User: The target is the flagellar assembly factor FliW: MELQTSRFGTITVEEDMIYSFSNGIPGFEGENSFILISPEEDKPLSYLQSVNNGDLAFIITDPFVFYPEYDFELPESAIADLEIESVDQVIIQSIISINGDMEAATMNLIAPIVINTNNRVGKQVVLGNVSYTTKHPLFALADK

The starting nanobody is: EVKLVESGGGLVQPGGSLRLSCAASGGTSSVLSTGWYRQTPGKQRDLVADIYVRGYLKYGDSVKGRFTISRDNTKNTVYLQMNSLKPEDTAVYYCARVDLVEINGYYEIEDYWGQGTQVTVSS

Predicted starting complex, target first:
């Protein structure tokens, strides 16, 4: 099928590209189908593009590249919902939020996007018993 | 406008060392990563080393243990120390920088590239 997007223009979407988010993403519960769009090169950011809303894409990144000490256990309910059988099936991504100031961009480490690549099912998982927040800096403020 | 200027290339014998520098001027503080890529004739550019904004280091497999990337934020300069050089390290070495930018109301990444510096490892 063809998808009209604000950011990427018209893209061709095959069914085997679609990730199912049966509960959507918090705040966007009606958005149940997404594709992962990565730049051609090995780039630090990617996008989670809604299939049903071409104007909706989340900026996502690999949190372990920016916060090497990032560590958590998935809740048993999330493991069951995503049908995870091994760590090899799992992609972890953090949503990046930008409110008009790119230098103040933040990463959501308390609620990662968790994707099982084997069955193409995804979920935004709110972690329990951690000290992470939704507003971890993307850029290192102490560098200056 | 972002400008990247490489220096430090040249001719060196096998087993020798070189230190490349990439001085940056212009642009914003929204830098995600800065690094080094190399290209031999007829081939695509390969990652040599990359340093991310929060200090994460990434190296190409063929240079691990021999090359070291580092950054001096006070001089806006990224360095590549190349030790134990081999003939297969002969290439044009490019400095590359990835920024977070806003284009047409959307946040995207943008690449900037230097002009390249030749490194030749030959007896």
């Amino acid at each position: 099928m063809e998808l009209q997007t604000s950011r990427f223009g018209t893209i061709t979407v095959e069914e085997d590209m679609i990730y199912s988010f049966s509960n959507g993403i918090p705040g966007f519960e009606g958005e149940n189908s997404f594709i992962l769009i990565s730049p051609e090169e090995d780039k630090p950011l990617s996008y989670l593009q809604s299939v049903n809303n071409g104007d909706l894409a989340f900026i996502i990144t690999d949190p372990f590249v920016f916060y090497p000490e990032y560590d958590f256990e998935l809740p048993e309910s999330a493991i069951a919902d995503l049908e995870i059988e091994s760590v090899d099936q799992v992609i972890i991504q953090s949503i990046i939020s930008i409110n008009g100031d790119m230098e103040a961009a933040t990463m959501n480490l308390i609620a990662p996007i968790v994707i099982n690549t084997n069955n193409r099912v995804g979920k935004q998982v709110v972690l329990g018993n951690v000290s992470y927040t939704t507003k971890h800096p993307l850029f290192a403020l102490a560098d200056k | 406008e972002v400008k990247l200027v490489e220096s430090g290339g040249g001719l060196v014998q096998p087993g020798g060392s070189l230190r490349l520098s990439c001085a940056a001027s212009g642009g914003t503080s929204s830098v995600l990563s800065t690094g080094w890529y190399r290209q031999t004739p007829g081939k695509q550019r390969d990652l040599v080393a990359d340093i991310y904004v929060r200090g994460y280091l990434k190296y190409g497999d063929s240079v691990k243990g021999r090359f070291t990337i580092s950054r001096d934020n006070t001089k806006n300069t990224v360095y590549l120390q190349m030790n134990s050089l081999k003939p297969e390290d002969t290439a044009v070495y490019y400095c590359a920088r990835v920024d977070l930018v806003e284009i047409n109301g959307y946040y995207e990444i943008e690449d900037y590239w230097g002009q390249g510096t030749q490194v030749t490892v030959s007896s």

How does it sit?

Reply: The structures and effects described here are plausible but untested predictions. Numbering is sequential along each chain, not by antibody convention.

In CDR1, Leu32 rests against FliW's Pro44, Leu45, Leu138 and Phe139. CDR2 covers target Val65 and Phe66, while CDR3 spans target Arg7, Lys43, Ile98 and Met102.

User: Is the predicted effect of Leu100 to Tyr with Ile109 to Tyr on affinity positive, negative, or null?

Reply: Negative. Leu100 originally touches target Ile98, Met102 and Phe139, and Ile109 touches target Pro39, Lys43 and Leu45. The mutant cannot be placed reliably, so its contacts are unknown.

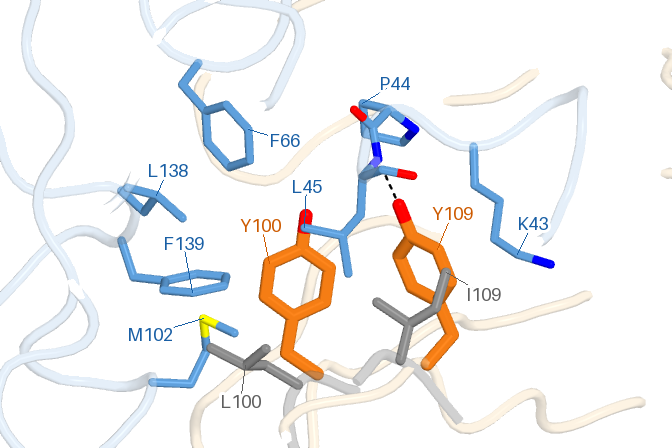
Leu100 to Tyr and Ile109 to Tyr (old side chains gray, new orange), with target Lys43, Leu45 and Met102 in blue. Dashes in these pictures mark polar contacts in a single prediction; the text counts only contacts that most of the models share.

User: How is Leu100 to Tyr alone expected to affect recognition?

Reply: Recognition suffers. No dependable pose emerges, but tyrosine may be too bulky for leucine's hydrophobic site.

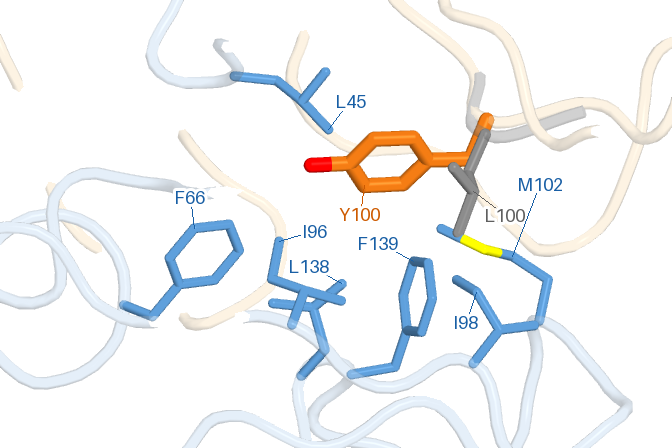
Leu100 to Tyr, with target Ile98, Met102 and Phe139.

User: Characterise the predicted binding outcome of Leu100 to Val.

Reply: Impaired binding, again with uncertain placement. Valine may fall short of the same residues, suggesting that leucine's size and shape both matter.

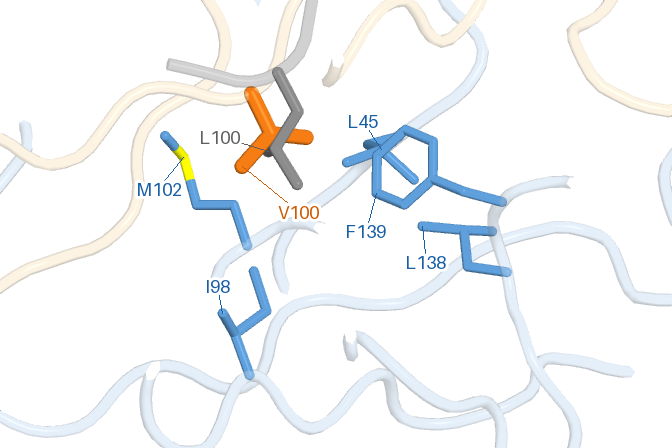
Leu100 to Val, with target Ile98, Met102 and Phe139.

User: Would you estimate that Ser30 to Asn strengthens, weakens or preserves binding?

Reply: Strengthens, by this prediction, making it the running best. Serine lies against target Phe139, which asparagine only grazes, so that contact does not explain the gain. New contacts elsewhere might: binder Ser29 packs against target Glu103, and binder Arg54 forms a salt bridge with target Asp143.

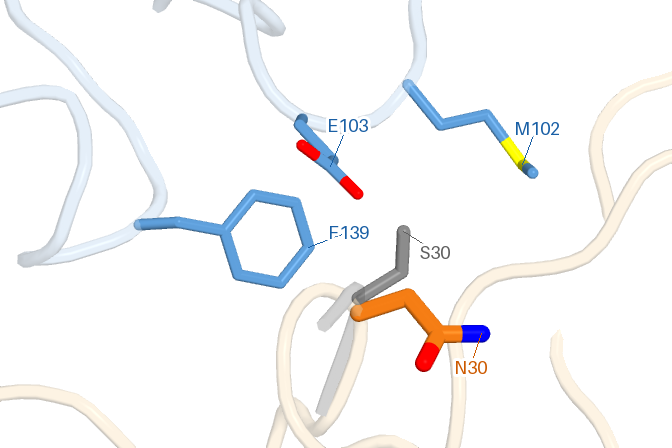
Ser30 to Asn, with target Met102, Glu103 and Phe139.

User: Would Asn30 to Thr with Tyr52 to Ala likely compromise the hold?

Reply: Yes, severely, the prediction suggests. Alanine removes a ring that initially meets target Pro44, Val65 and Phe66, while Asn30 only brushes target Phe139. The mutant has no trustworthy pose, and neither edit can be blamed alone.

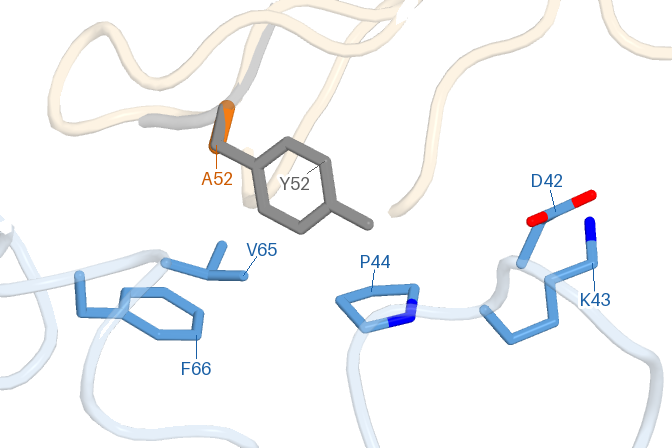
Tyr52 to Ala, laid onto the earlier design's pose, with target Pro44, Val65 and Phe66.

User: Does the mutant with Ser29 to Met and Tyr56 to Ile lose affinity?

Reply: Yes, predicted affinity is lost. Methionine cannot reproduce serine's hydrogen bond to target Glu103, and isoleucine replaces a ring lying on target Val65. The new geometry is unresolved, leaving the cause open.

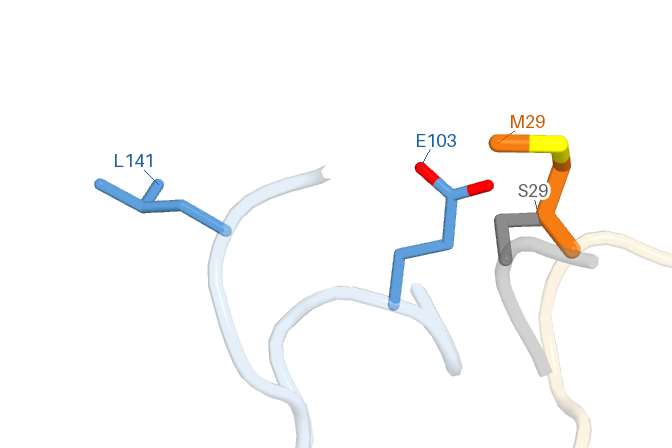
Ser29 to Met, with target Glu103 and Leu141.

User: Is the computed effect of Tyr56 to Trp on affinity positive, negative, or null?

Reply: Negative. The larger ring may fit poorly beside target Val65, though no reliable pose confirms this.

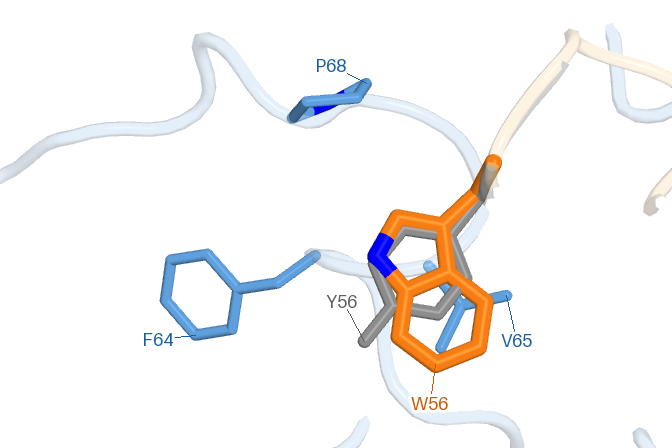
Tyr56 to Trp, with target Phe64, Val65 and Pro68.

User: Help me understand how Arg54 to Lys affects recognition.

Reply: Predicted recognition suffers. Arginine hydrogen-bonds to the backbone of target Phe66, Pro137 and Phe139 and pairs with Asp143. Lysine's placement is uncertain; it keeps the charge but probably cannot span this network as arginine's branched tip does.

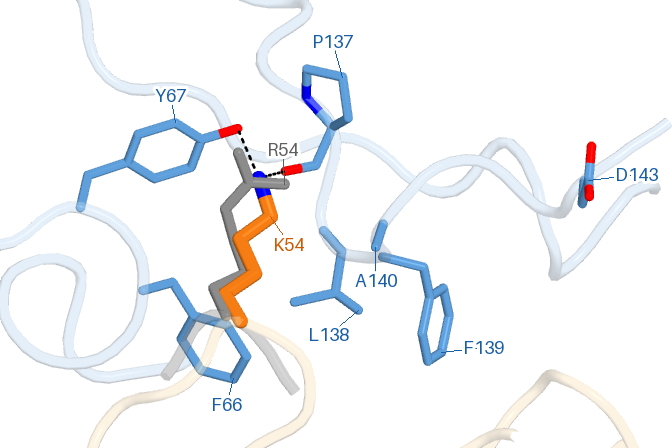
Arg54 to Lys, with target Phe66, Pro137, Phe139 and Asp143.

User: Characterise the modelled outcome of Asp111 to Ser.

Reply: Improved binding is predicted, and the edit joins the running best. Aspartate pairs with target Lys43 but sits near negatively charged Glu40. Serine hydrogen-bonds to that glutamate instead, so relieving repulsion may outweigh losing the salt bridge.

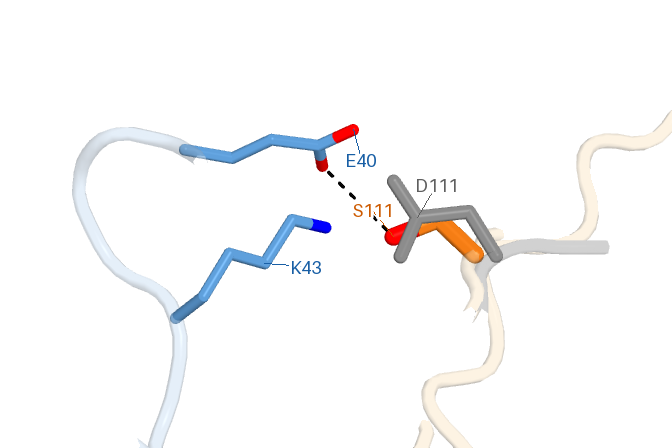
Asp111 to Ser, with target Glu40 and Lys43.

User: Does Tyr107 to Pro strengthen, weaken or preserve binding?

Reply: Weakens, by the computed estimate. Tyr107 touches target Ile98 and Met102, and its backbone hydrogen-bonds to target Arg7 and Tyr47. Proline touches target Ile59 and Ile98 but loses those bonds, plausibly because it constrains the backbone and lacks an amide hydrogen.

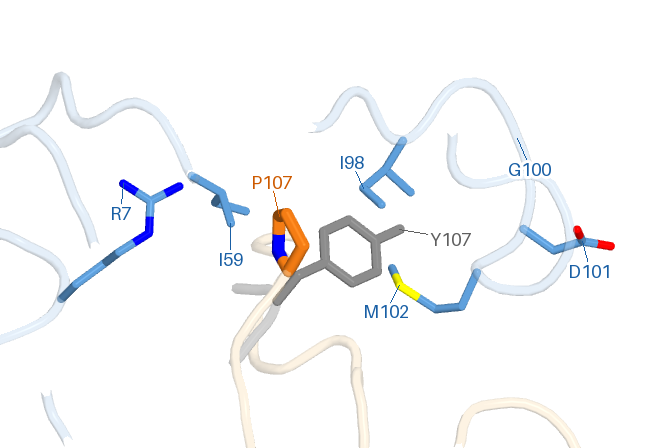
Tyr107 to Pro, with target Arg7, Ile59, Ile98 and Met102.

User: Would Tyr56 to Val with Ile109 to Asp compromise the hold?

Reply: Unlikely; the hold is predicted to tighten greatly, and both edits enter the running best. Valine keeps the contact with target Val65 and adds Pro68. Aspartate retains isoleucine's packing against target Lys43 and Leu45 and adds a hydrogen bond to the latter's backbone. Binder Ser111 also switches from target Glu40 to Asp42. A snugger fit, the new bond or both could be responsible.

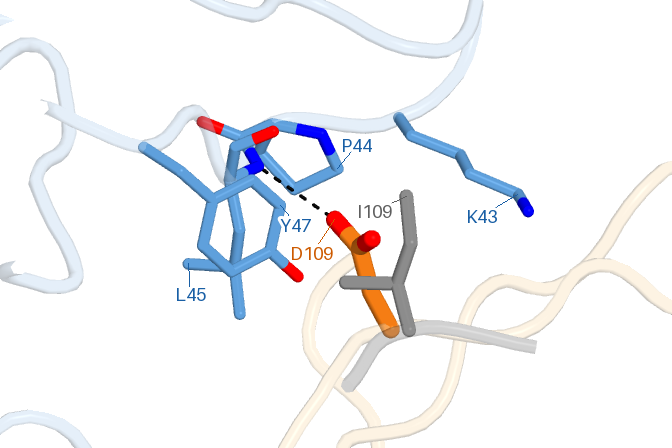
Ile109 to Asp, with target Lys43, Pro44 and Leu45.

User: Does the Ser29 to Phe mutant lose affinity?

Reply: No, predicted affinity is about preserved. Phenylalanine gives up the hydrogen bond to target Glu103 but still lies against it, suggesting that bond is dispensable. The running best keeps serine.

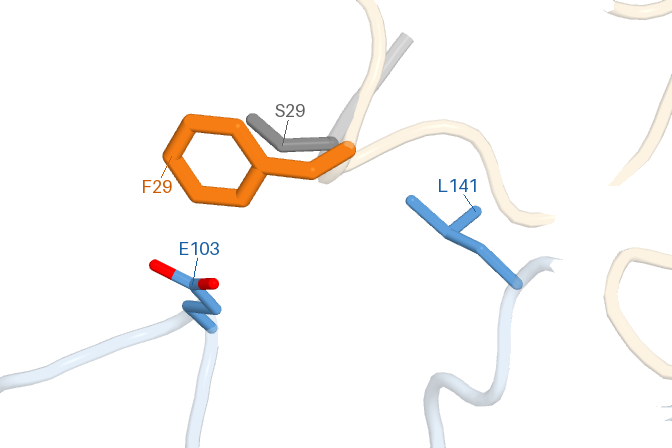
Ser29 to Phe, with target Glu103 and Leu141.

User: Is the expected effect of Leu32 to Tyr with Ser111 to Lys on affinity positive, negative, or null?

Reply: Strongly negative. Tyrosine stays on target Pro44 but trades Leu45, Leu138 and Phe139 for Val65 and Phe66, perhaps being too large for leucine's niche. Lysine loses serine's bond to target Asp42 and finds no steady partner. Either edit could contribute.

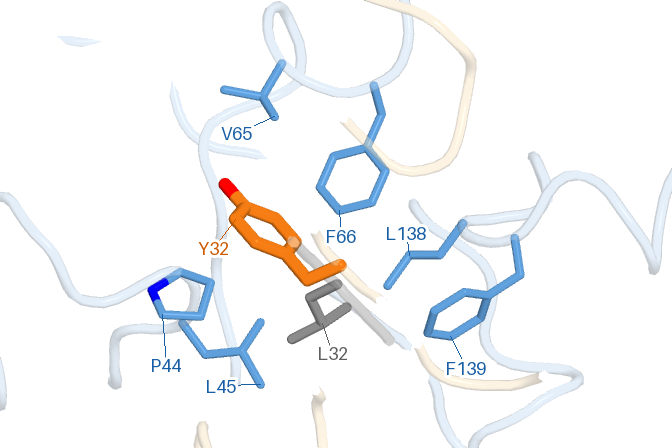
Leu32 to Tyr, with target Pro44, Leu45, Val65 and Phe66.

User: What do Arg54 to Ile and Tyr107 to Ile together do to recognition?

Reply: Predicted recognition suffers badly. Ile54 touches target Phe66, Pro68 and Leu141 but makes none of arginine's polar bonds. Ile107 retains the backbone bond to target Arg7 and the packing against Ile98 and Met102. That points toward position 54, without isolating it.

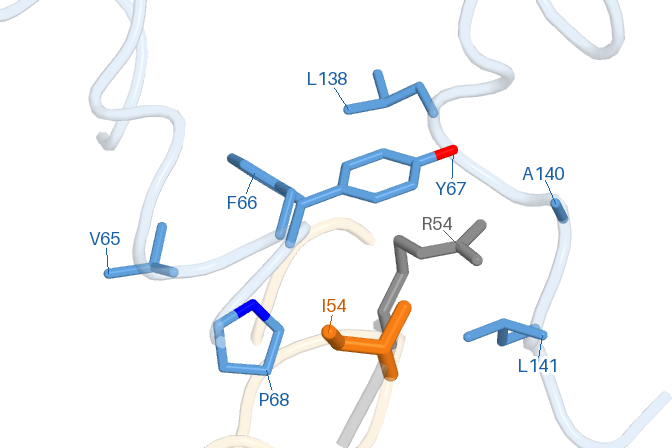
Arg54 to Ile, with target Phe66, Pro68 and Leu141.

User: Characterise the predicted binding outcome of Val98 to Ser.

Reply: Essentially unchanged binding. Both side chains meet target Pro44, so this contact apparently tolerates a small polar residue. The running best keeps valine.

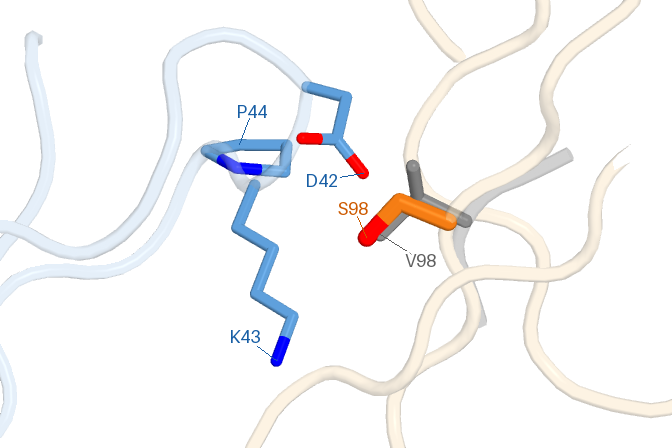
Val98 to Ser, with target Asp42, Lys43 and Pro44.

User: What is your best estimate for Val53 to Ile with Leu100 to Gly?

Reply: The pair weakens predicted binding. Isoleucine keeps valine's contacts with target Phe66 and Phe139. Glycine loses target Ile98 and scarcely reaches Met102 and Phe139. Lost hydrophobic packing is the likelier cause, consistent with the other Leu100 mutants.

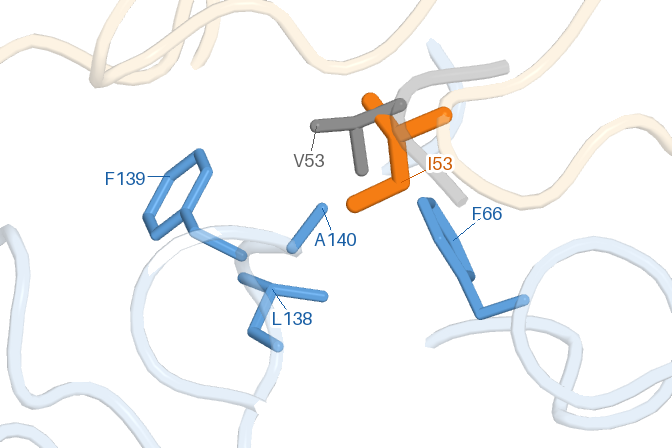
Val53 to Ile, with target Phe66 and Phe139.

User: Would Asn30 to Asp with Arg54 to Phe compromise the hold?

Reply: Yes, a large loss is expected. Asp30 keeps asparagine's current contact with target Met102 and adds Phe139, but brings negative charge near Glu103. Phe54 packs broadly around target Phe66 and Phe139, yet lacks arginine's hydrogen bonds and salt bridge. Both changes may hurt.

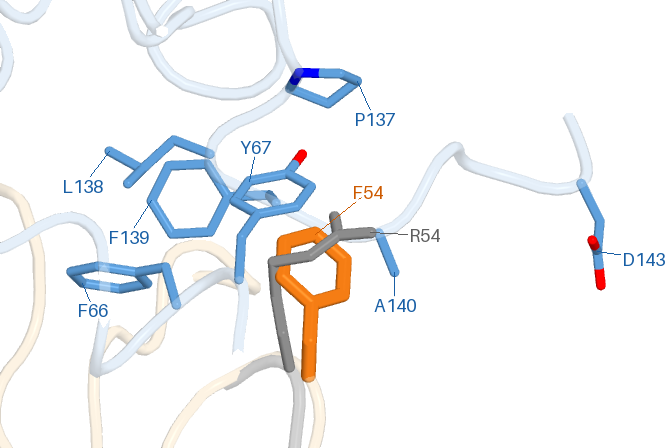
Arg54 to Phe, with target Phe66, Tyr67, Phe139 and Asp143.

User: Does the Asp109 to Phe mutant lose affinity?

Reply: Yes, modelled affinity falls. The ring reaches target Leu45, Ser46, Tyr47, Ile59 and Ile96, and a backbone bond forms to Tyr47. However, aspartate's bond to target Leu45 disappears, and binder Leu32 and Val98 leave target Pro44. The extra bulk may shift the surrounding interface.

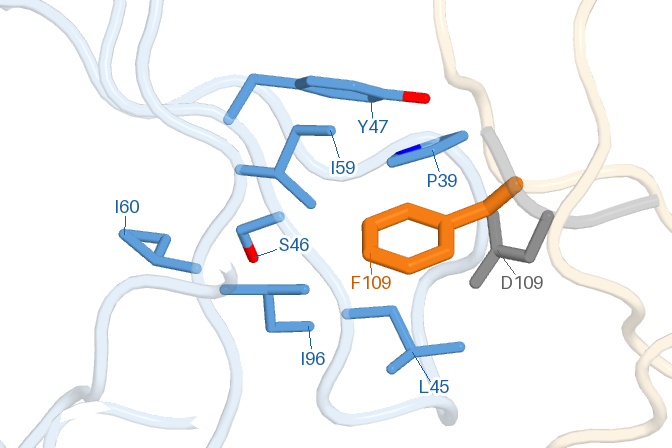
Asp109 to Phe, with target Leu45, Tyr47, Ile59 and Ile96.

User: Which design ranks best overall?

Reply: The one combining Ser30 to Asn, Tyr56 to Val, Ile109 to Asp and Asp111 to Ser. It has a confidently modelled interface and is predicted to bind far better than the start.

Its sequence is: EVKLVESGGGLVQPGGSLRLSCAASGGTSNVLSTGWYRQTPGKQRDLVADIYVRGVLKYGDSVKGRFTISRDNTKNTVYLQMNSLKPEDTAVYYCARVDLVEINGYYEDESYWGQGTQVTVSS

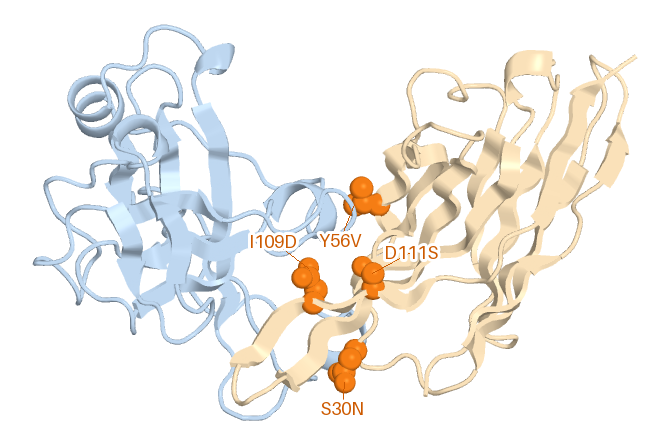
The whole final complex, target pale blue and binder pale orange, with side chains that differ from the start as orange spheres.

User: What does FliW want from a binder?

Reply: The predictions favor leucines at binder positions 32 and 100, against the hydrophobic surface around target Phe139, and arginine at 54, bonding to the target's backbone and Asp143. They also favor a residue at 107 that preserves the backbone bond to target Arg7.

Around these, they favor binder Asn30, compact Val56 together with hydrogen-bonding Asp109, and neutral Ser111 beside the target's acidic Glu40 and Asp42. Binder positions 29 and 98 show some tolerance.

They argue against resizing Leu100, replacing Arg54 even with lysine, placing proline at 107, or putting large rings at 56 or 109. Touching more of FliW does not by itself improve predicted binding.